# Nanobody design against a cyanobacterial DUF86 protein

The target is a DUF86 domain-containing protein from Cyanophyceae, possibly a single domain of a longer chain. The binder is a 112-residue nanobody modelled against a helical surface and a neighbouring loop.

Target sequence: MNRDKSSLLDIFNAANRVLQFAKGMDKSVLATNEEKQSAILYQIIIIGEATKRLSPEFRSQYPEIPWKDIAGMRDILVHQYDKINATTLWDVVEKDIPELLELLNCLFPDFR

Starting nanobody: EVQLVESGGGLVQAGGSLRLSCVASGIISRLIAMAWYRQPPGNERDWVATIMSRNTYYADSVKGRFTVSRDNAKNTLYLQMNSLEPEDTATYYCWDLPNKIWGQGTLVTVSS

Predicted structure:
């Protein structure tokens, strides 16, 4: 499997794991569950690292994908003392991850 | 079958504004994954902006000057272009991400 295909698969799988880990939760429940927060953050880190592993050539073929925003998703979640921003985490889980999956499914339908 | 038709191009002086439209026919359930591209004379198509379900993304060269919006009732995607510069001169295309379909293009000429 070439590196770009492997990295795309990692992004797909990590994004789906975020949704799976957050299933049945609401904002207030996630905000108090540090175990789930950490598990979800880890998957978001995987998404960012896999995005950075994509070749510049591959990324240039899809300029419509916000690669920098995807790669930096983890940075918006961490504040002083490396605490997770639970409100921002909920926004990522509820809005950004489903949109990322929608975008990838639109552009890479054969990958699934 | 999906068709995209751009309109609203024309000649404008530097510093001026134009609003482009992209009407989709034969349709798609929603205008949730669309992009604007432009092709300057003698050059390749360059990405301008992407609109998704919740977020809109812009190329650095147009950020703060261009705004994408949509009207799903009219199946129309818009590109509001302000503070136009001569380097914005190009044929502008809309692009449907899921179906990978280009519109016919509309020419924008920005005179100094």
């Amino acid at each position: 499997m070439n590196r770009d295909k492997s990295s795309l698969l990692d992004i797909f799988n990590a994004a789906n794991r975020v949704l799976q880990f957050a299933k049945g939760m609401d904002k207030s429940v996630l905000a108090t569950n540090e175990e789930k927060q950490s598990a979800i953050l880890y998957q978001i880190i995987i998404i960012g690292e896999a995005t950075k592993r994509l070749s510049p050539e591959f990324r240039s073929q899809y300029p419509e994908i916000p690669w920098k925003d995807i790669a930096g998703m983890r940075d918006i979640l961490v504040h002083q003392y490396d605490k997770i921003n639970a409100t921002t985490l909920w926004d990522v889980v509820e809005k950004d991850i489903p949109e990322l999956l929608e975008l990838l499914n639109c552009l890479f339908p054969d990958f699934r | 079958e999906v068709q995209l038709v751009e309109s609203g191009g024309g000649l404008v002086q530097a510093g001026g504004s134009l609003r482009l439209s992209c009407v989709a026919s034969g349709i798609i359930s929603r205008l949730i994954a669309m992009a604007w591209y432009r092709q300057p004379p003698g050059n390749e198509r360059d990405w301008v902006a992407t609109i998704m379900s919740r977020n809109t993304y812009y190329a650095d060269s147009v950020k703060g000057r261009f705004t994408v919006s949509r009207d799903n009732a009219k199946n129309t995607l818009y590109l509001q272009m302000n503070s136009l510069e001569p380097e914005d001169t190009a044929t502008y295309y809309c692009w449907d991400l899921p179906n990978k379909i280009w519109g016919q293009g509309t020419l924008v000429t920005v005179s100094s």

Numbering runs sequentially along each chain, not by an antibody scheme. The site's helical part includes the target's Asp69, Lys95, Asp96, Glu99, Glu102, Leu103, Cys106 and Leu107, and the loop supplies Pro63, Glu64 and Pro66. The nanobody starts with CDR2 around the target's Glu99, CDR3 near Cys106 and Leu107, and its framework against the loop.

All structures and effects here come from comparing computed models, and none is measured. Each variant is built on the baseline, the best design up to that point, and all mutations are in the binder.

## 1. Met52→Leu and Arg54→Tyr

Against the target, this variant is predicted to perform far better than the starting design. In CDR2, Leu52 rests on the target's Glu99 and Leu103, as methionine did. Tyr54 keeps arginine's contact with the target's Lys95 and its backbone hydrogen bond to Glu99, and now also packs against Glu99.

Leucine is less flexible than methionine, and tyrosine removes a positive charge beside a lysine. Either could explain the gain. Both mutations enter the baseline.

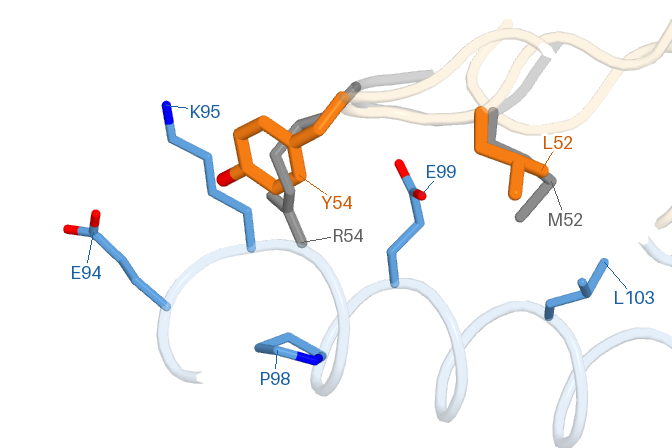
Met52→Leu and Arg54→Tyr near the target's Lys95, Glu99 and Leu103, with old side chains in gray, new ones in orange and target residues in blue. In every panel, a dashed line is a polar contact in that particular model; the text follows the consensus of the predictions, so the two can differ.

## 2. Leu52→Gln

As a result of Leu52→Gln, predicted affinity drops sharply. The model cannot place the variant reliably, so its contacts are unknown. Leucine lies against the target's Glu99 and Leu103, and a polar amide is probably a poor substitute on that partly hydrophobic surface.

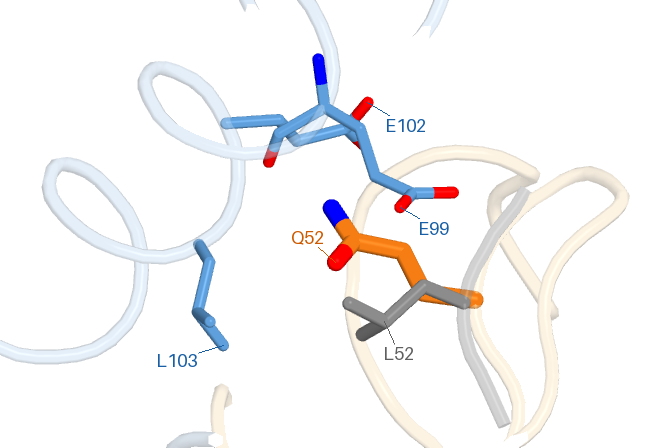
Leu52→Gln, overlaid on the baseline's pose, with the target's Glu99, Glu102 and Leu103.

## 3. Arg30→Lys and Ala35→Lys

According to the prediction, these two CDR1 mutations make the binder much worse at holding the target. No dependable binding pose emerges. In the baseline, Arg30 only grazes the target's Glu102, and Ala35 grazes Glu64. Such faint contacts do not explain the loss, although a lysine may not fit in the space an alanine leaves.

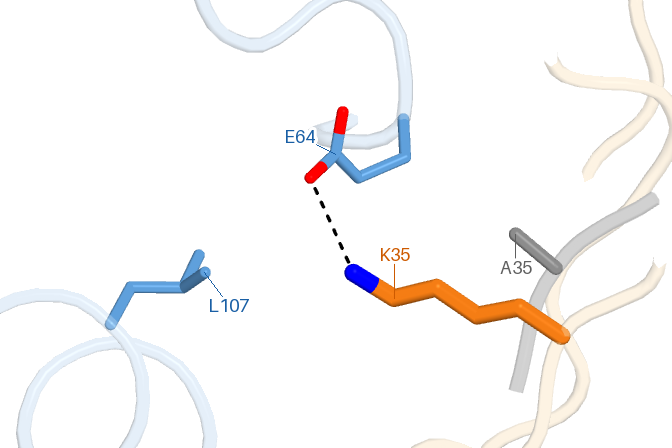
Ala35→Lys with the target's Glu64 and Leu107.

## 4. Tyr54→Glu

The modelled interaction between the target and the Tyr54→Glu variant suffers badly. Its position on the target becomes uncertain. Tyrosine lies against the target's Lys95 and Glu99. Glutamate could in principle pair with the lysine, but it gives up the ring and brings negative charge close to Glu99 and Asp96, which probably costs more.

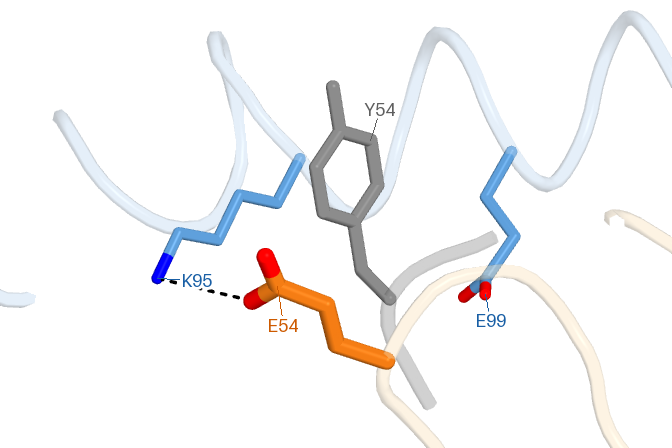
Tyr54→Glu with the target's Lys95 and Glu99.

## 5. Ala33→Leu and Ser53→Thr

Versus the baseline, this variant is predicted to bind better. Ala33 in CDR1 has no consistent contact, whereas leucine reaches the target's Glu102 and Leu103. In CDR2, Thr53 keeps serine's backbone hydrogen bond to the target's Glu99 and restores a bond to Glu102 that the starting design had.

Leucine plausibly fills a gap, and branched threonine may hold its hydroxyl more steadily. Their contributions cannot be separated, and both are carried forward.

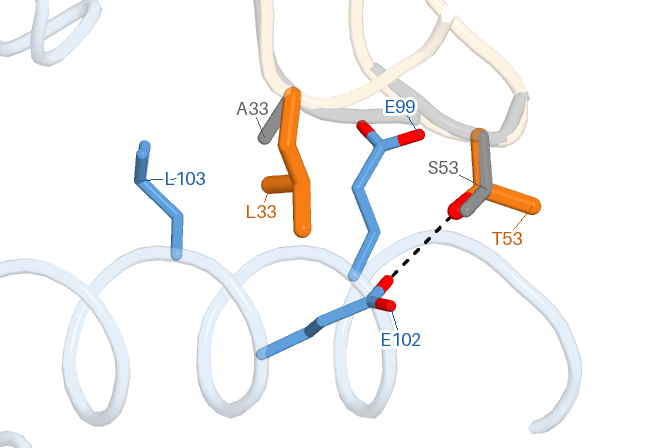
Ala33→Leu and Ser53→Thr with the target's Glu99, Glu102 and Leu103.

## 6. Leu52→Arg and Asn55→Ile

This variant is expected to perform far worse against the target than the baseline. The model finds no convincing placement. Asn55 in CDR2 hydrogen-bonds to the target's Asp96 and Glu99, which an isoleucine side chain cannot do. Arginine meanwhile puts a charge where Leu52 meets the target's Leu103. Either change could be responsible.

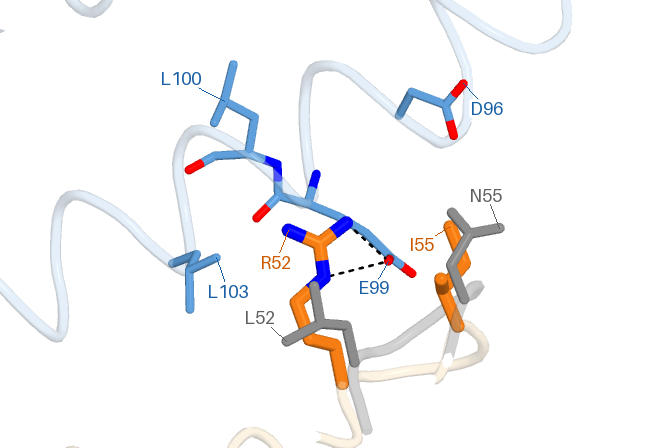
Leu52→Arg and Asn55→Ile with the target's Asp96, Glu99, Leu100 and Leu103.

## 7. Asn55→Val and Tyr57→Lys

With these two CDR2 mutations, computed affinity falls steeply. The pose is again unresolved. Valine lacks the amide that Asn55 offers the target's Asp96 and Glu99, and lysine removes the ring that Tyr57 lays against the target's Pro66 and Asp69. Aromatic rings pack well on proline, so both losses may matter.

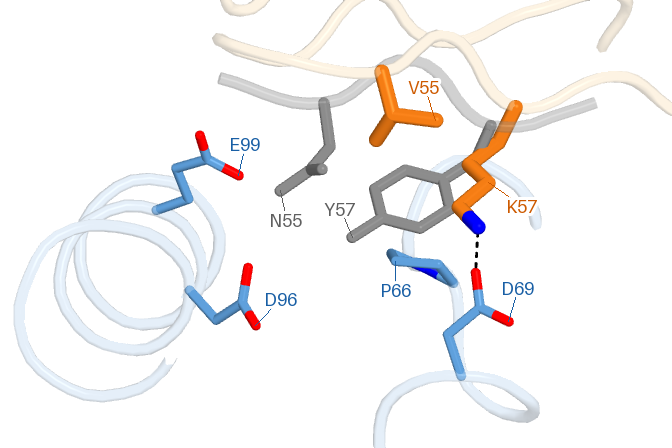
Asn55→Val and Tyr57→Lys with the target's Pro66, Asp69, Asp96 and Glu99.

## 8. Thr50→Asp and Leu52→Arg

The prediction has this pair making the binder much worse at holding the target. Thr50 in CDR2 hydrogen-bonds to the backbone of the target's Glu64, while aspartate only brushes the loop. Arg52 takes up a bond to that backbone and stays against Glu99, but leaves Leu103.

The binder's Tyr37 and Trp47 lose their grip on Glu64, and its Tyr54 stops packing on Glu99. New contacts from its Tyr57 to Glu99 and Leu97 to Cys106 evidently do not compensate. Complementary charge alone seems insufficient on this acidic surface.

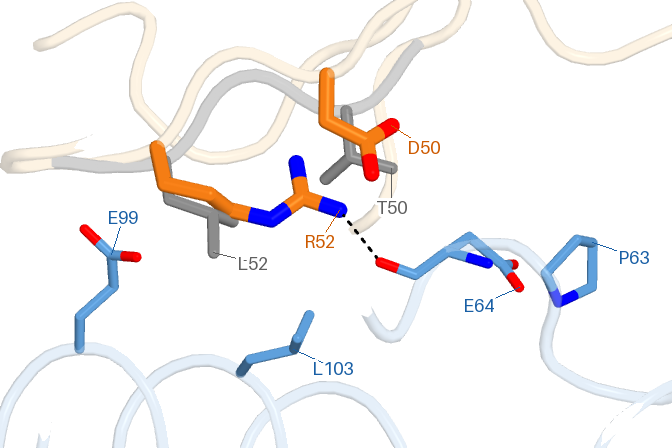
Thr50→Asp and Leu52→Arg with the target's Pro63, Glu64, Glu99 and Leu103.

## 9. Thr50→Lys and Tyr54→Asn

The predicted interaction with the target suffers heavily in this variant. No trustworthy pose is available. Lysine replaces the short hydroxyl side chain that bonds to the target's Glu64 backbone, and it may crowd the loop. Asparagine offers much less surface than tyrosine to the target's Lys95 and Glu99.

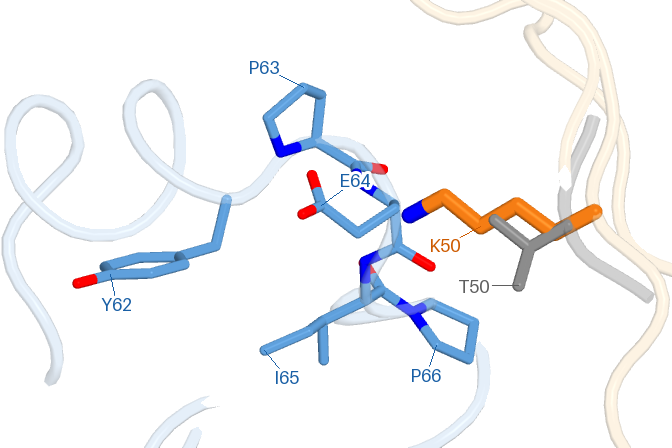
Thr50→Lys, overlaid on the baseline's pose, with the target's Tyr62 through Pro66.

## 10. Leu33→Tyr and Tyr54→Met

Compared with the baseline, this variant is modelled to bind far worse. Tyr33 hydrogen-bonds to the target's Glu102 and reaches Cys106, but gives up leucine's contact with Leu103. The binder's Thr53 also loses its bond to Glu102. Met54 keeps the same partners as tyrosine, so the visible disruption centres on position 33, though losing the ring at 54 may contribute.

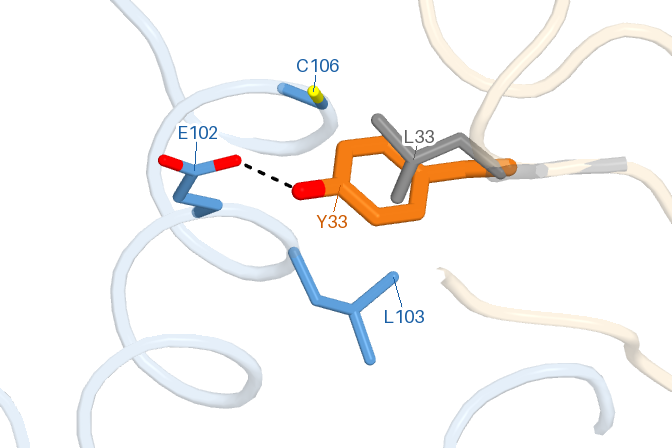
Leu33→Tyr with the target's Glu102, Leu103 and Cys106.

## 11. Leu97→Lys

Against the target, the Leu97→Lys variant is predicted to perform far worse than the baseline. This CDR3 position touches the target's Leu107 with either side chain, while the binder's Leu33 loses its packing on Glu102. The contacts change little for so large an effect. A likely cost is placing a charged amine beside a hydrophobic patch.

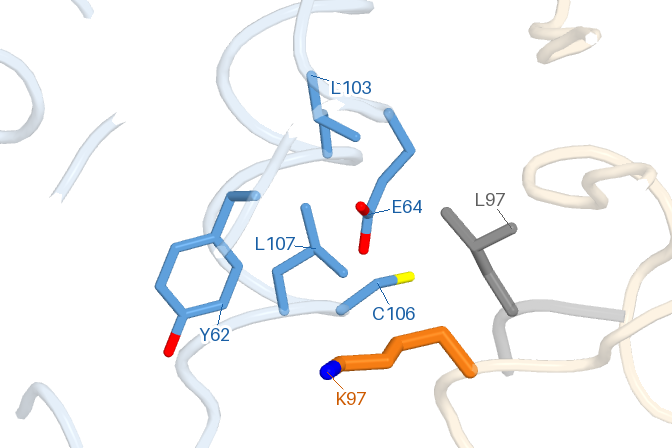
Leu97→Lys with the target's Tyr62, Glu64, Leu103, Cys106 and Leu107.

## 12. Leu52→Lys and Leu97→Phe

As a result of these mutations, expected affinity decreases greatly. Phe97 extends leucine's contact with the target's Leu107 to Glu64, Leu103 and Cys106, but Lys52 keeps only Glu99 and loses Leu103. The binder's Thr53 drops its bond to Glu102, and its Tyr57 trades Asp69 for Glu64. Any benefit from phenylalanine could be masked by the lysine, so the ring cannot be judged alone.

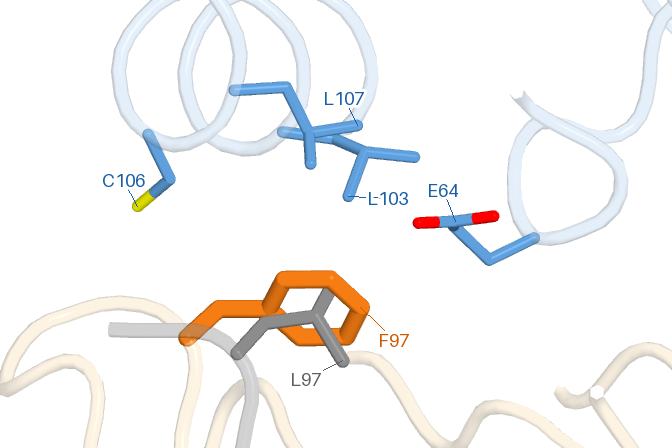
Leu97→Phe with the target's Glu64, Leu103, Cys106 and Leu107.

## 13. Leu97→Trp

According to the model, Leu97→Trp leaves the binder much worse at holding the target. Tryptophan keeps the target's Leu107 and adds Glu64 and Cys106. However, the binder's Thr50 loses its bond to the Glu64 backbone, and the binder's Pro98 comes off Cys106. The bulky, rigid ring appears to gain its contacts by displacing others.

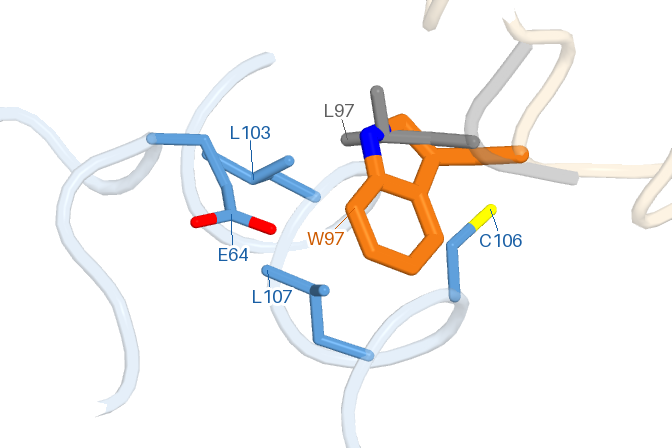
Leu97→Trp with the target's Glu64, Leu103, Cys106 and Leu107.

## 14. Leu52→Asn

The computed interaction between the target and the Leu52→Asn variant is greatly weakened. Asparagine and the binder's Tyr57 each gain a hydrogen bond to the target's Glu99, but position 52 no longer reaches Leu103. Together with the glutamine result, this suggests that nonpolar contact here is worth more than extra hydrogen bonds.

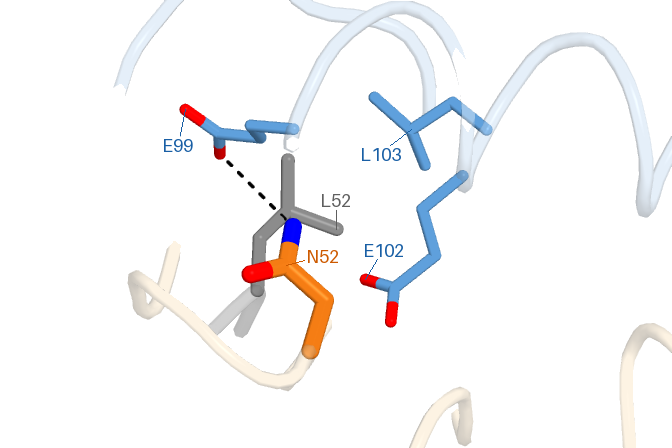
Leu52→Asn with the target's Glu99, Glu102 and Leu103.

## 15. Arg30→Trp and Tyr54→Trp

Versus the baseline, the double tryptophan variant is predicted to bind worse. In the current baseline Arg30 forms a salt bridge with the target's Glu102, whereas Trp30 makes no lasting contact. Trp54 keeps the target's Lys95 and the backbone bond to Glu99, but no longer packs against Glu99. Either loss could account for the decline.

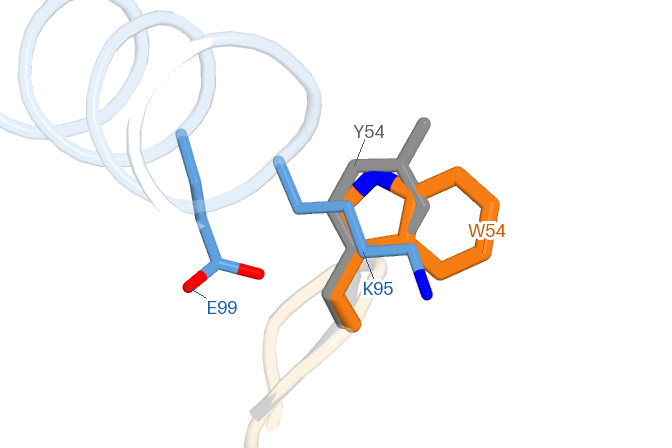
Tyr54→Trp with the target's Lys95 and Glu99.

## 16. Leu97→Met

The Leu97→Met variant is expected to perform better against the target than the baseline. Methionine keeps the target's Leu107 and also reaches Glu64 and Leu103, with no contacts lost elsewhere. Uncharged unlike lysine, and slimmer and more flexible than tryptophan, it seems to fill the space without disturbing its neighbours. Met97 joins the baseline.

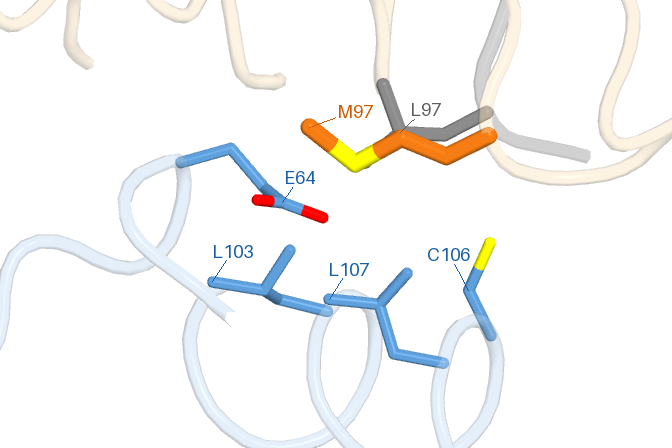
Leu97→Met with the target's Glu64, Leu103, Cys106 and Leu107.

## 17. Ile32→Asn

With Ile32→Asn, predicted affinity holds about steady. Both side chains make only glancing contact with the target's Glu102, so this CDR1 position probably contributes little. The baseline keeps isoleucine.

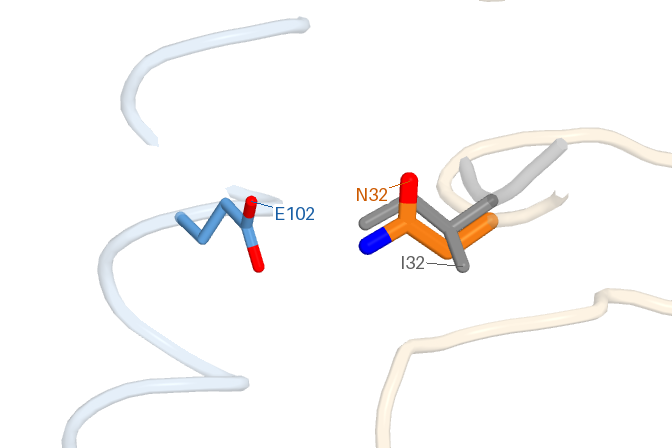
Ile32→Asn with the target's Glu102.

## 18. Leu33→Val and Tyr54→Arg

In the prediction, these mutations make the binder far worse at holding the target. Val33 keeps the target's Glu102 and Cys106 but falls short of Leu103. Arg54 gains a salt bridge to the target's Asp96, yet puts its charge near Lys95 and gives up packing on Glu99, retaining the backbone bond.

The binder's Arg30 also loses its salt bridge to Glu102, and its Tyr37 leaves Pro63. Reduced packing and charge repulsion may both contribute.

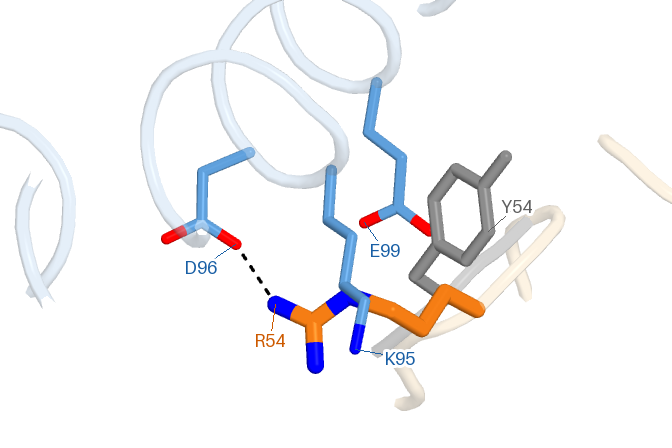
Tyr54→Arg with the target's Lys95, Asp96 and Glu99.

## 19. Leu52→Phe and Thr53→Ser

The modelled interaction with the target suffers severely in this variant. Its pose is too uncertain to interpret. In the baseline, Leu52 sits on the target's Glu99 and Leu103, and Thr53 bonds to Glu99 and Glu102. Serine keeps a hydroxyl and made both bonds in the starting design, so an oversized phenylalanine is the likelier cause, though it is not tested alone.

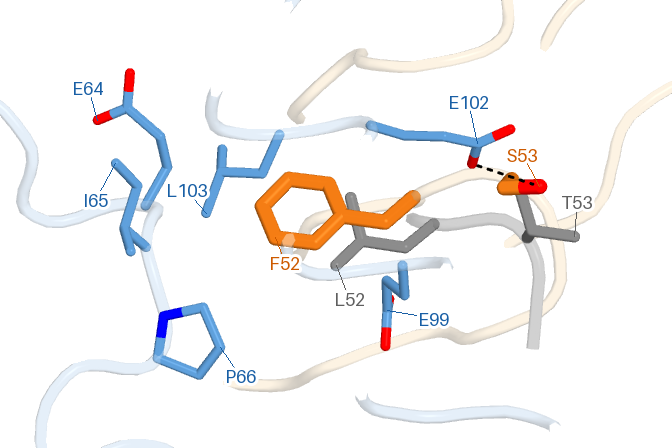
Leu52→Phe and Thr53→Ser with the target's Glu64, Pro66, Glu99, Glu102 and Leu103.

## The best design

The best design is variant 16, which carries Ala33→Leu, Met52→Leu, Ser53→Thr, Arg54→Tyr and Leu97→Met. It is predicted to bind far better than the starting nanobody, and its modelled interface is confident.

Final sequence: EVQLVESGGGLVQAGGSLRLSCVASGIISRLILMAWYRQPPGNERDWVATILTYNTYYADSVKGRFTVSRDNAKNTLYLQMNSLEPEDTATYYCWDMPNKIWGQGTLVTVSS

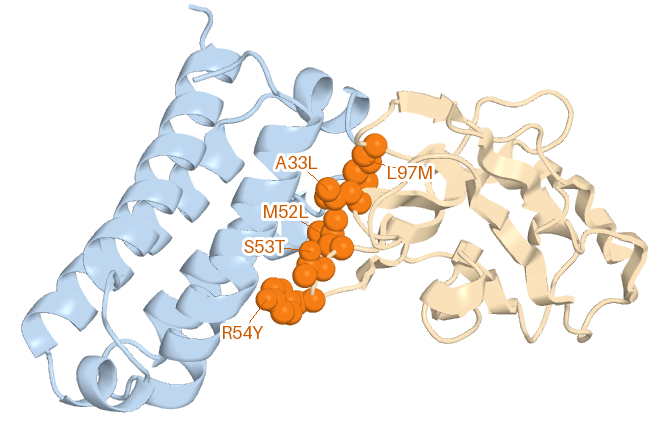
The final complex, with the target in pale blue, the binder in pale orange and side chains that differ from the start as orange spheres.

## What this target wants from a binder

The predictions favor medium-sized nonpolar side chains around the target's Leu103, Cys106 and Leu107. The binder's Leu33, Leu52 and Met97 all converge on Leu103, with its Pro98 alongside on Cys106. Single mutations give the clearest evidence: amides at 52 and lysine or tryptophan at 97 are strongly disfavored, while methionine improves on leucine at 97.

Around this patch, the favored design meets the target's acids with particular partners: Arg30 and Thr53 for Glu102, Asn55 for Asp96 and Glu99, and Thr50 for the Glu64 backbone. Its Tyr54 covers the target's Lys95 and Glu99, and glutamate there is strongly disfavored. The binder's Tyr37, Trp47, Tyr57 and Trp95 lay aromatic surface along the target's loop. Evidence for most of these positions comes from paired mutations or modelled contacts alone, and position 32 tolerates asparagine.

The predictions argue against adding positive charge merely because the site is acidic, and against trading contact with Leu103 for hydrogen bonds. They also disfavor bulk that gains contacts at the expense of neighbouring ones.